The target is the bacterial putative mRNA interferase YoeB: MPALQIAFSKTGWKQFQELMALDRKLFTRAMDLIDVAARDPFGGIGKPEPLKHQLAGCWSRRINERHRLVYRVDGNDLVVLACLYHYGDDH

The starting nanobody, numbered sequentially along its chain: QVQLVETGGGLVQAGGSLRLSCAASGNIFNLFFMGWYRQAPGKQRELVAAIMKNGNRVYADSVQGRFTISRDNAKNAVYLQMNSLTPEDTAVYFCNAIYKPSPDTSRLYFYWGQGTQVTVSS

In silico complex, binder last:
């Protein structure tokens, strides 16, 4: 099965840039997870988990203890929605 | 529909220089990010250098001061000048881009190039 096309929402793109500036090893990890998710959105490394409630249809993978890759499949796109936890997010 | 074409790889002696080029073609409205990654045998792909649409640049610590990334927005191209090369710089170098295909889309799309081999002999 061909890999999905990697895409970013505006928030996903902002956080991707922030992660690159923060820690290049975590950025590399996030890229690995995105690449894996594009080939197999629901399996593989990072403990992929479906999300619930207002994020139903989205999935997460662990970047590290704090940060998670949040994404969804939309047609032929793998859409990265988030990759960096900020204090106060979701509050 | 978007293609990335890398050129400039090859064999070079330690201490030498190479200039990598990457041009993006196809339906591109805005080009937000272009970068270079590399992958040596048995290692993970790592960021080498990147340049944003606003001109901000990022370099890996291992290449800081030796490599320079630049971009030509009119040609949708990015360049990596690699000086003072060592055998540890030997890798496949991949160009990548994040772009917007039309003004109406809310998404930015990420593409990898096919890679170009750089080999630094001692």
């Amino acid at each position: 099965m061909p890999a999905l096309q990697i895409a970013f929402s505006k928030t996903g793109w902002k956080q991707f840039q922030e992660l690159m500036a923060l820690d290049r090893k975590l950025f590399t990890r996030a890229m690995d997870l995105i690449d894996v998710a594009a080939r197999d959105p629901f399996g593989g490394i990072g403990k992929p988990e479906p999300l619930k409630h207002q994020l139903a249809g989205c999935w997460s993978r662990r970047i590290n203890e704090r940060h998670r890759l949040v994404y969804r499949v939309d047609g032929n796109d793998l859409v990265v929605l988030a990759c960096l936890y900020h204090y106060g997010d979701d509050h | 529909q978007v293609q990335l074409v890398e050129t400039g790889g090859g064999l070079v002696q330690a201490g030498g220089s190479l200039r990598l080029s990457c041009a993006a073609s196809g339906n591109i409205f805005n080009l937000f990010f272009m970068g270079w990654y590399r992958q040596a045998p048995g290692k993970q792909r790592e960021l080498v250098a990147a340049i944003m649409k606003n001109g901000n640049r990022v370099y890996a610590d291992s290449v800081q001061g030796r490599f320079t990334i630049s971009r030509d927005n009119a040609k949708n191209a990015v360049y990596l000048q690699m000086n003072s090369l060592t055998p540890e710089d030997t890798a496949v170098y991949f160009c990548n881009a994040i772009y917007k295909p039309s003004p109406d889309t809310s998404r930015l799309y990420f593409y990898w190039g096919q890679g170009t081999q750089v080999t630094v002999s001692s």

All structures here were modeled, so every effect on binding is a prediction rather than a measurement.

## Variant 1: Y99F and Y109L

Both replacements lay in the binder's CDR3. Y99 had no stable target contact, while Y109 packed against the target's Q5, A7 and D77 and hydrogen-bonded to D77. The pair gave a predicted loss, and the starting sequence remained the working design. The complex could not be modeled reliably, so no contacts explain the result.

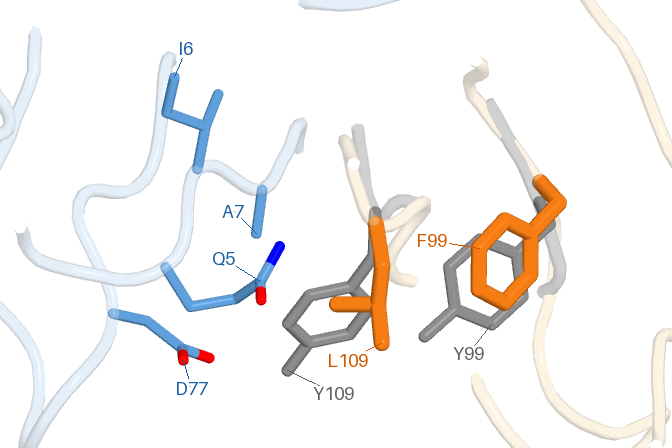
Y109L and Y99F near target Q5, A7 and D77, with old side chains gray, new ones orange and target residues blue. In every panel, a dashed line is a polar contact in that particular model; the discussion ignores those that don't recur across predictions.

## Variant 2: F32T and Y109V

In CDR1, F32 rested on the target's W13, and Y109 lay over Q5, A7 and D77. Predicted affinity fell sharply, and the variant was dropped. Again no trustworthy pose emerged, though trading two aromatic rings for small side chains may have removed too much packing surface.

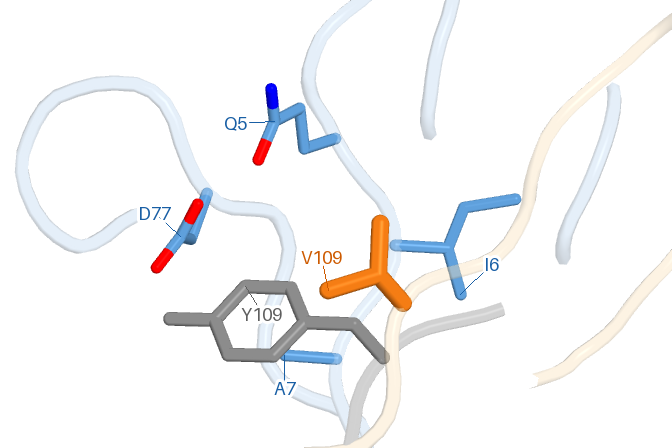
Y109V beside target Q5, A7 and D77.

## Variant 3: Y109R and Y111A

Y111, like its neighbor Y109, touched the target's Q5, and also hydrogen-bonded to it. Replacing both was predicted to be deleterious, so the tyrosines stayed. R109 formed a salt bridge with target D77 but lost the packing, and A111 made no lasting contact. The charge pair apparently did not make up for what was removed.

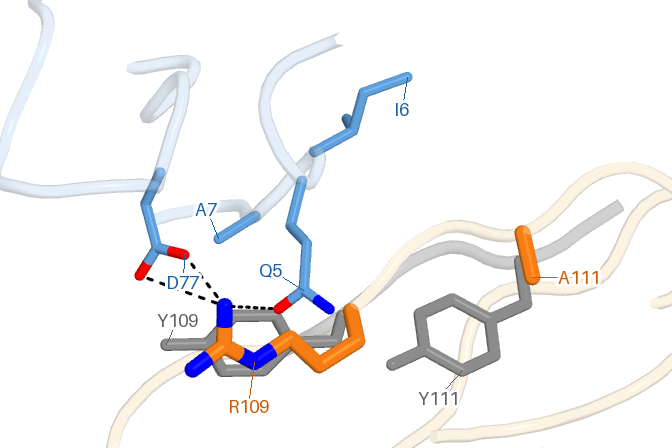
Y109R and Y111A near target Q5, A7 and D77.

## Variant 4: I98F and L108I

In CDR3, I98 packed against the target's F8, W13 and F16, while L108 touched W13 and made a backbone hydrogen bond with F8. The result was a large predicted gain, and this became the working design.

Both new residues kept the same partners, although binder F110 lost contact with F8. Phenylalanine may fill the aromatic cluster better, and β-branched isoleucine may favor the extended backbone that pairs with the target's strand. Their contributions could not be separated.

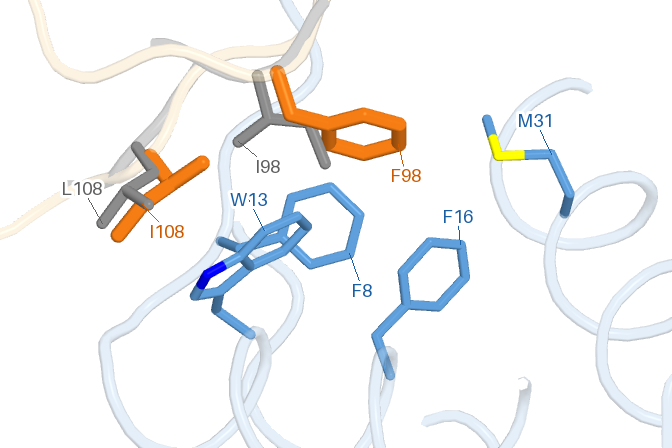
I98F and L108I against target F8, W13 and F16.

## Variant 5: F110M

F110 in CDR3 packed on the target's I6 and M31, and its backbone hydrogen-bonded to Q5 and I6. Methionine was predicted to improve binding and was carried forward. It kept all these contacts, and binder F98 now reached M31 too. A flexible side chain probably left more room for the neighboring ring.

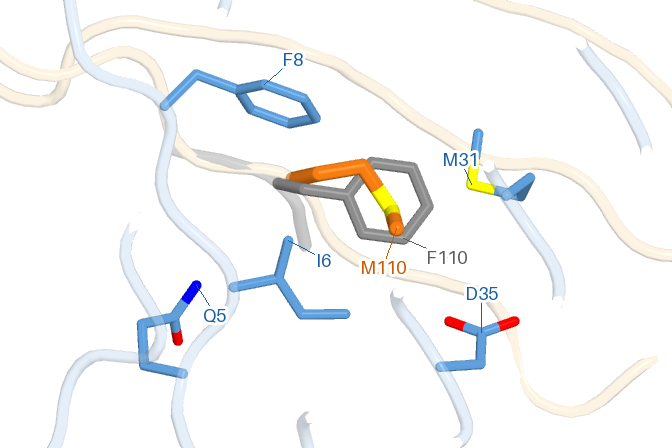
F110M among target Q5, I6, F8 and M31.

## Variant 6: F33L and Y111S

In the working design, F33 of CDR1 touched the target's M20, and Y111 packed and hydrogen-bonded with Q5. The pair was predicted to be beneficial, and both replacements were kept.

L33 touched W13 as well as M20, while S111 had no persistent contact. In the binder's framework, Y37 gained target F27 and M31, and L47 gained R24, although V58 in CDR2 left M20. The smaller leucine may have let the binder settle against the target's helices, but neither replacement was tested alone.

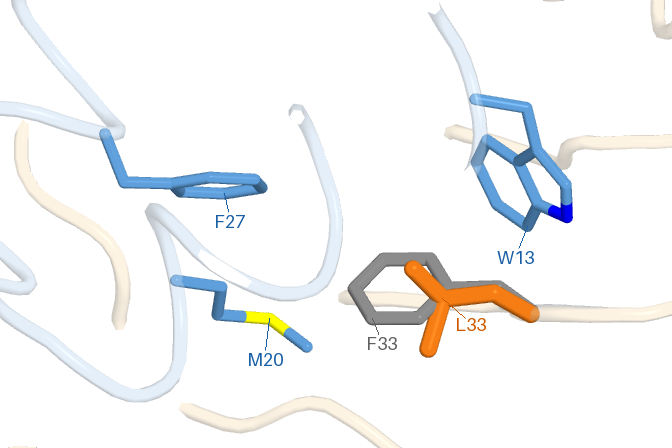
F33L near target W13, M20 and F27.

## Variant 7: L33Y and F98L

L33 lay against the target's W13 and M20, and F98 against F8, W13, F16 and M31. This combination was expected to hurt considerably and was discarded. Y33 kept both partners, but L98 lost F16 and M31. Other contacts shifted, including loss of the hydrogen bond from binder Y59 to target R24. Bulky tyrosine may have pushed the binder out of position.

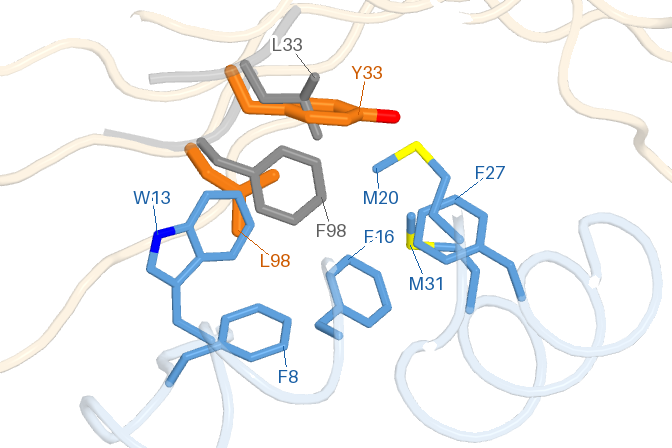
F98L and L33Y among target F8, W13, F16, M20 and M31.

## Variant 8: Y109K

This single replacement removed the tyrosine covering the target's Q5, A7 and D77. Predicted affinity fell, and Y109 was retained. Lysine touched A7, hydrogen-bonded to Q5 and formed a salt bridge with D77, yet no longer packed on those two polar residues. A broad ring with a hydroxyl seems to suit this surface better than a flexible, charged chain.

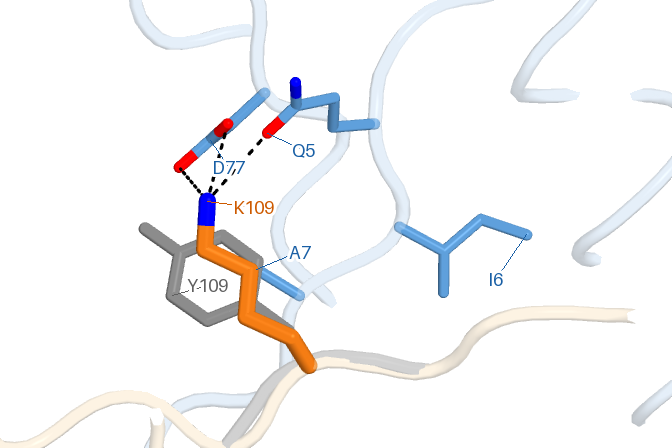
Y109K beside target Q5, A7 and D77.

## Variant 9: R107Y and I108T

R107 in CDR3 packed on the target's A7, D74 and V79 and formed salt bridges with D74 and D77. I108 touched W13 and paired with F8's backbone. The variant was predicted to be neutral, leaving the working design unchanged. Y107 hydrogen-bonded to D74 and packed on A7, F8, S9 and V79, perhaps offsetting the lost salt bridges. T108, also β-branched, preserved isoleucine's contacts.

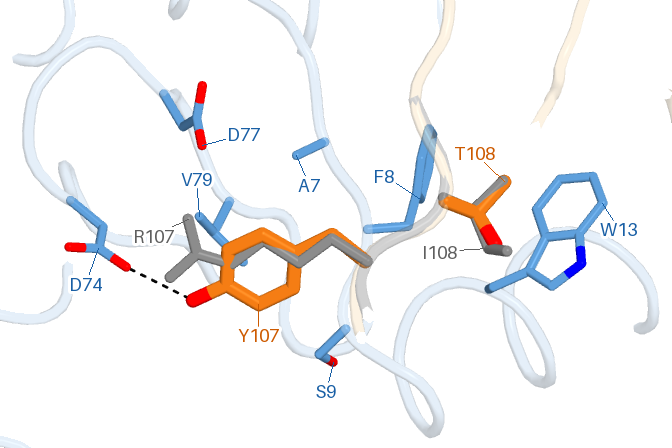
R107Y and I108T near target A7, F8, W13, D74 and V79.

## Variant 10: R107A and Y109F

Together, R107 and Y109 covered the target's A7 and supplied the polar bonds to D74 and D77. A large predicted loss followed, and the variant was set aside. A107 only grazed A7 and F8, while F109 kept Q5 and A7 but lacked the hydroxyl for D77. Losing packing and both links to D77 at once was probably costly.

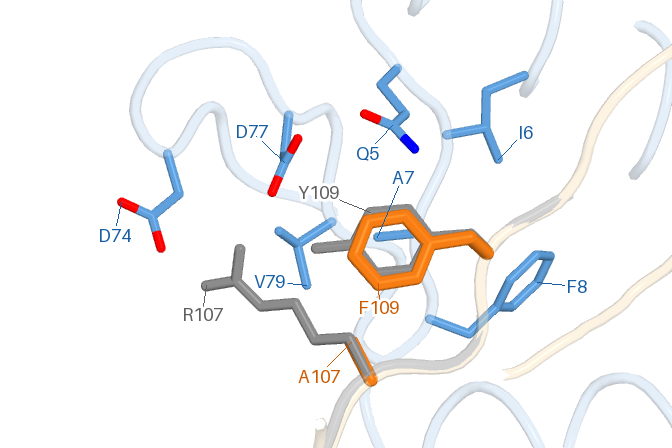
Y109F and R107A near target Q5, A7, D74 and D77.

## Variant 11: L33N and F98W

L33 and F98 flanked the target's W13, with L33 also on M20 and F98 on F8, F16 and M31. The replacements were predicted to impair binding severely and were not kept.

N33 exchanged its packing for a hydrogen bond to target Q17. W98 kept the same partners, but binder framework residues R45, L47 and W112 lost contacts with target D32, R24 and D35, respectively. Tryptophan may have been too large, or asparagine poorly suited to the hydrophobic patch.

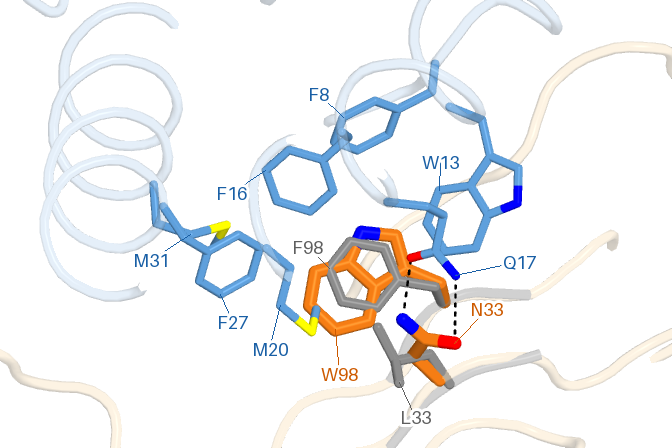
F98W and L33N among target W13, F16, Q17 and M20.

## Variant 12: V58R

V58 only brushed the target's R24. Arginine left predicted affinity essentially unchanged and was not adopted. It packed on target A21, a peripheral contact that seemed to add little.

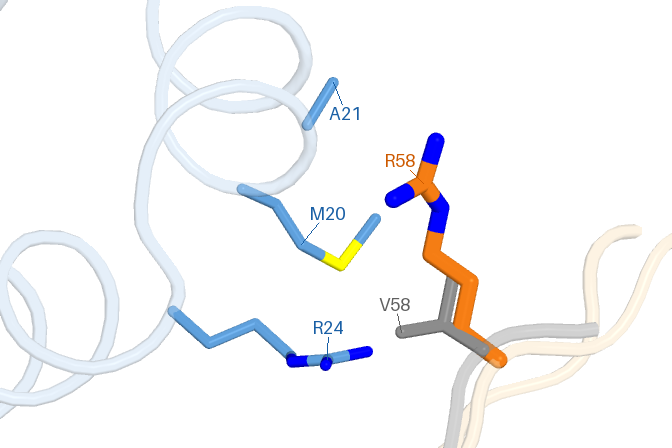
V58R near target A21 and R24.

## Variant 13: Y59M and Y109N

Y59 in CDR2 hydrogen-bonded through its backbone to the target's R24, and Y109 spanned Q5, A7 and D77. This pair was expected to hurt, so both tyrosines remained. M59 scarcely reached R24, and N109 touched only Q5. Asparagine was probably too short to cover the site, though either replacement could have contributed.

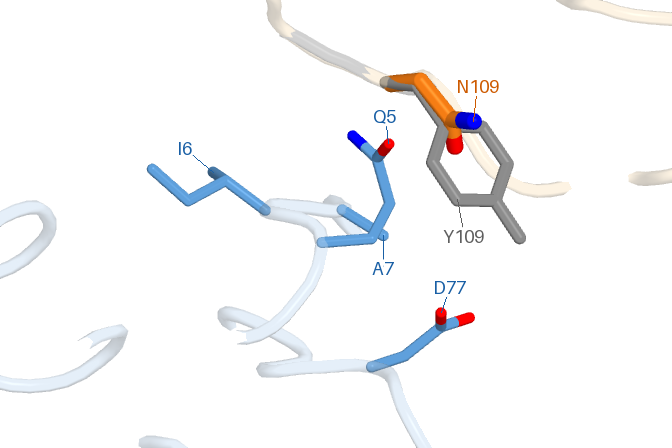
Y109N beside target Q5, A7 and D77.

## Variant 14: F32L and V58Y

F32 packed on the target's W13, while V58 hardly met R24. No clear gain or loss was predicted, and the working design stood. L32 still touched W13. Y58 packed and hydrogen-bonded with R24, but binder L47 lost that residue, so one contact may simply have displaced another.

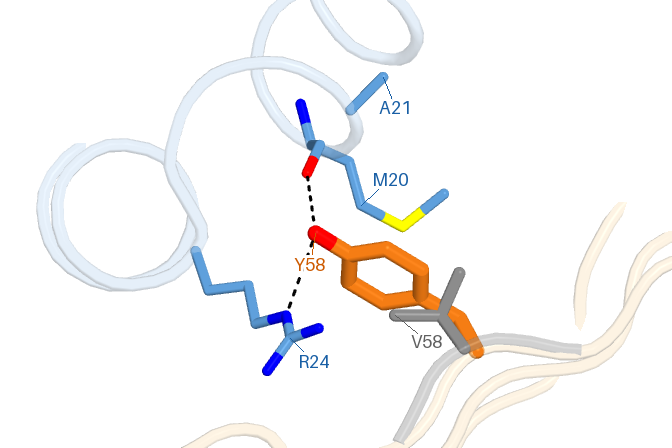
V58Y near target M20, A21 and R24.

## Variant 15: F98Y and R107L

F98 sat among the target's aromatic residues and M31, and R107 bridged D74 and D77. The variant was predicted to be neutral and was not carried forward. Y98 kept the aromatic partners but lost M31, L107 packed only on A7 and V79, and several framework contacts disappeared. The contacts do not explain this tolerance, but the salt bridges at binder position 107 appeared dispensable.

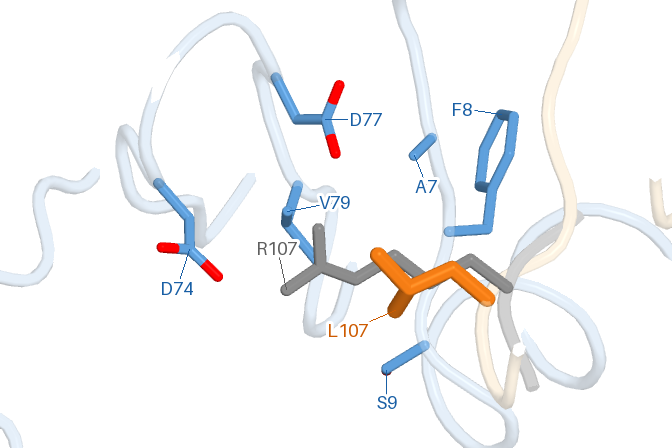
R107L near target A7, D74, D77 and V79.

## Variant 16: L33S and F98L

L33 touched the target's W13 and M20, and F98 touched F8, W13, F16 and M31. Predicted affinity held about level, and the working design was kept.

S33 barely reached W13, and L98 kept only F8 and W13. Binder Q44 gained target T28 and D32, and binder M52 gained M20, while some framework contacts were lost. This rearrangement may have compensated. Since variant 7 also carried L98, its large predicted loss probably owed much to Y33.

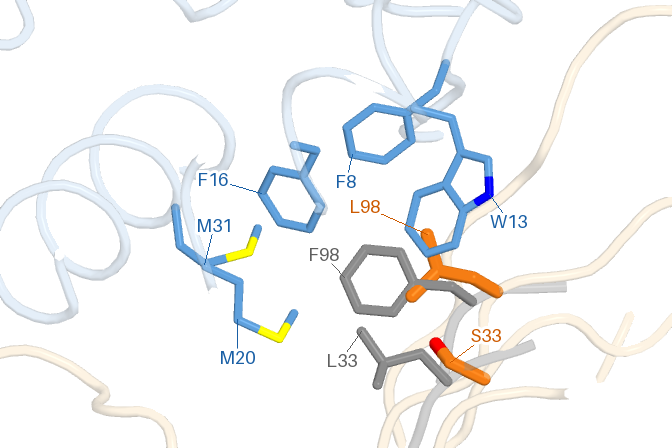
F98L and L33S among target F8, W13, F16 and M20.

## What the predictions favor

The best design was variant 6, which carried F33L, I98F, L108I, F110M and Y111S and gave a large predicted gain over the start, with a confidently modeled interface: QVQLVETGGGLVQAGGSLRLSCAASGNIFNLFLMGWYRQAPGKQRELVAAIMKNGNRVYADSVQGRFTISRDNAKNAVYLQMNSLTPEDTAVYFCNAFYKPSPDTSRIYMSWGQGTQVTVSS

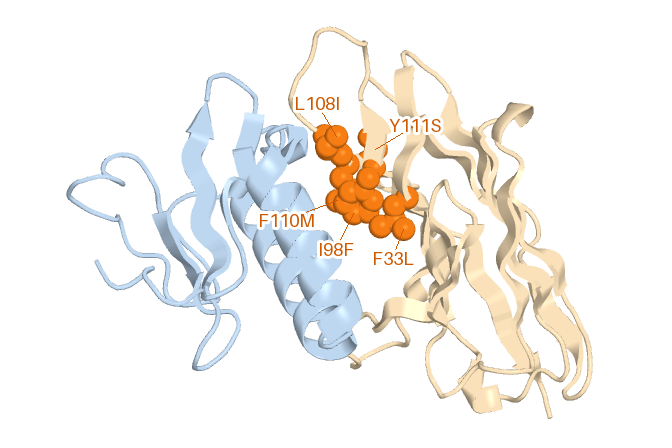
The final complex, with the target pale blue, the binder pale orange and changed side chains as orange spheres.

The predictions favor a CDR3 that pairs with the target's strand, with the backbones of binder residues 108 and 110 bonded to F8 and I6. Isoleucine suited 108, and methionine was preferred to phenylalanine at 110. Position 109 wanted tyrosine to cover target Q5 and A7 and hydrogen-bond to D77, since every variant replacing it brought a predicted loss. Position 107 accepted arginine, tyrosine or leucine, each long enough to reach target V79.

Against the target's hydrophobic patch of F8, W13, F16, M20 and M31, the favored pair was phenylalanine at binder position 98 and leucine at 33, although some other combinations were tolerated. Around them, binder Y37, L47 and W112 packed on the helices, while R45 and D61 formed salt bridges with target D32 and D35, and with R24, respectively. Position 58 offered little, and 111 did not need its ring.

The combinations to avoid were Y33 with L98, N33 with W98, and A107 with F109. A new salt bridge or hydrogen bond was not enough for a predicted gain when it displaced good packing.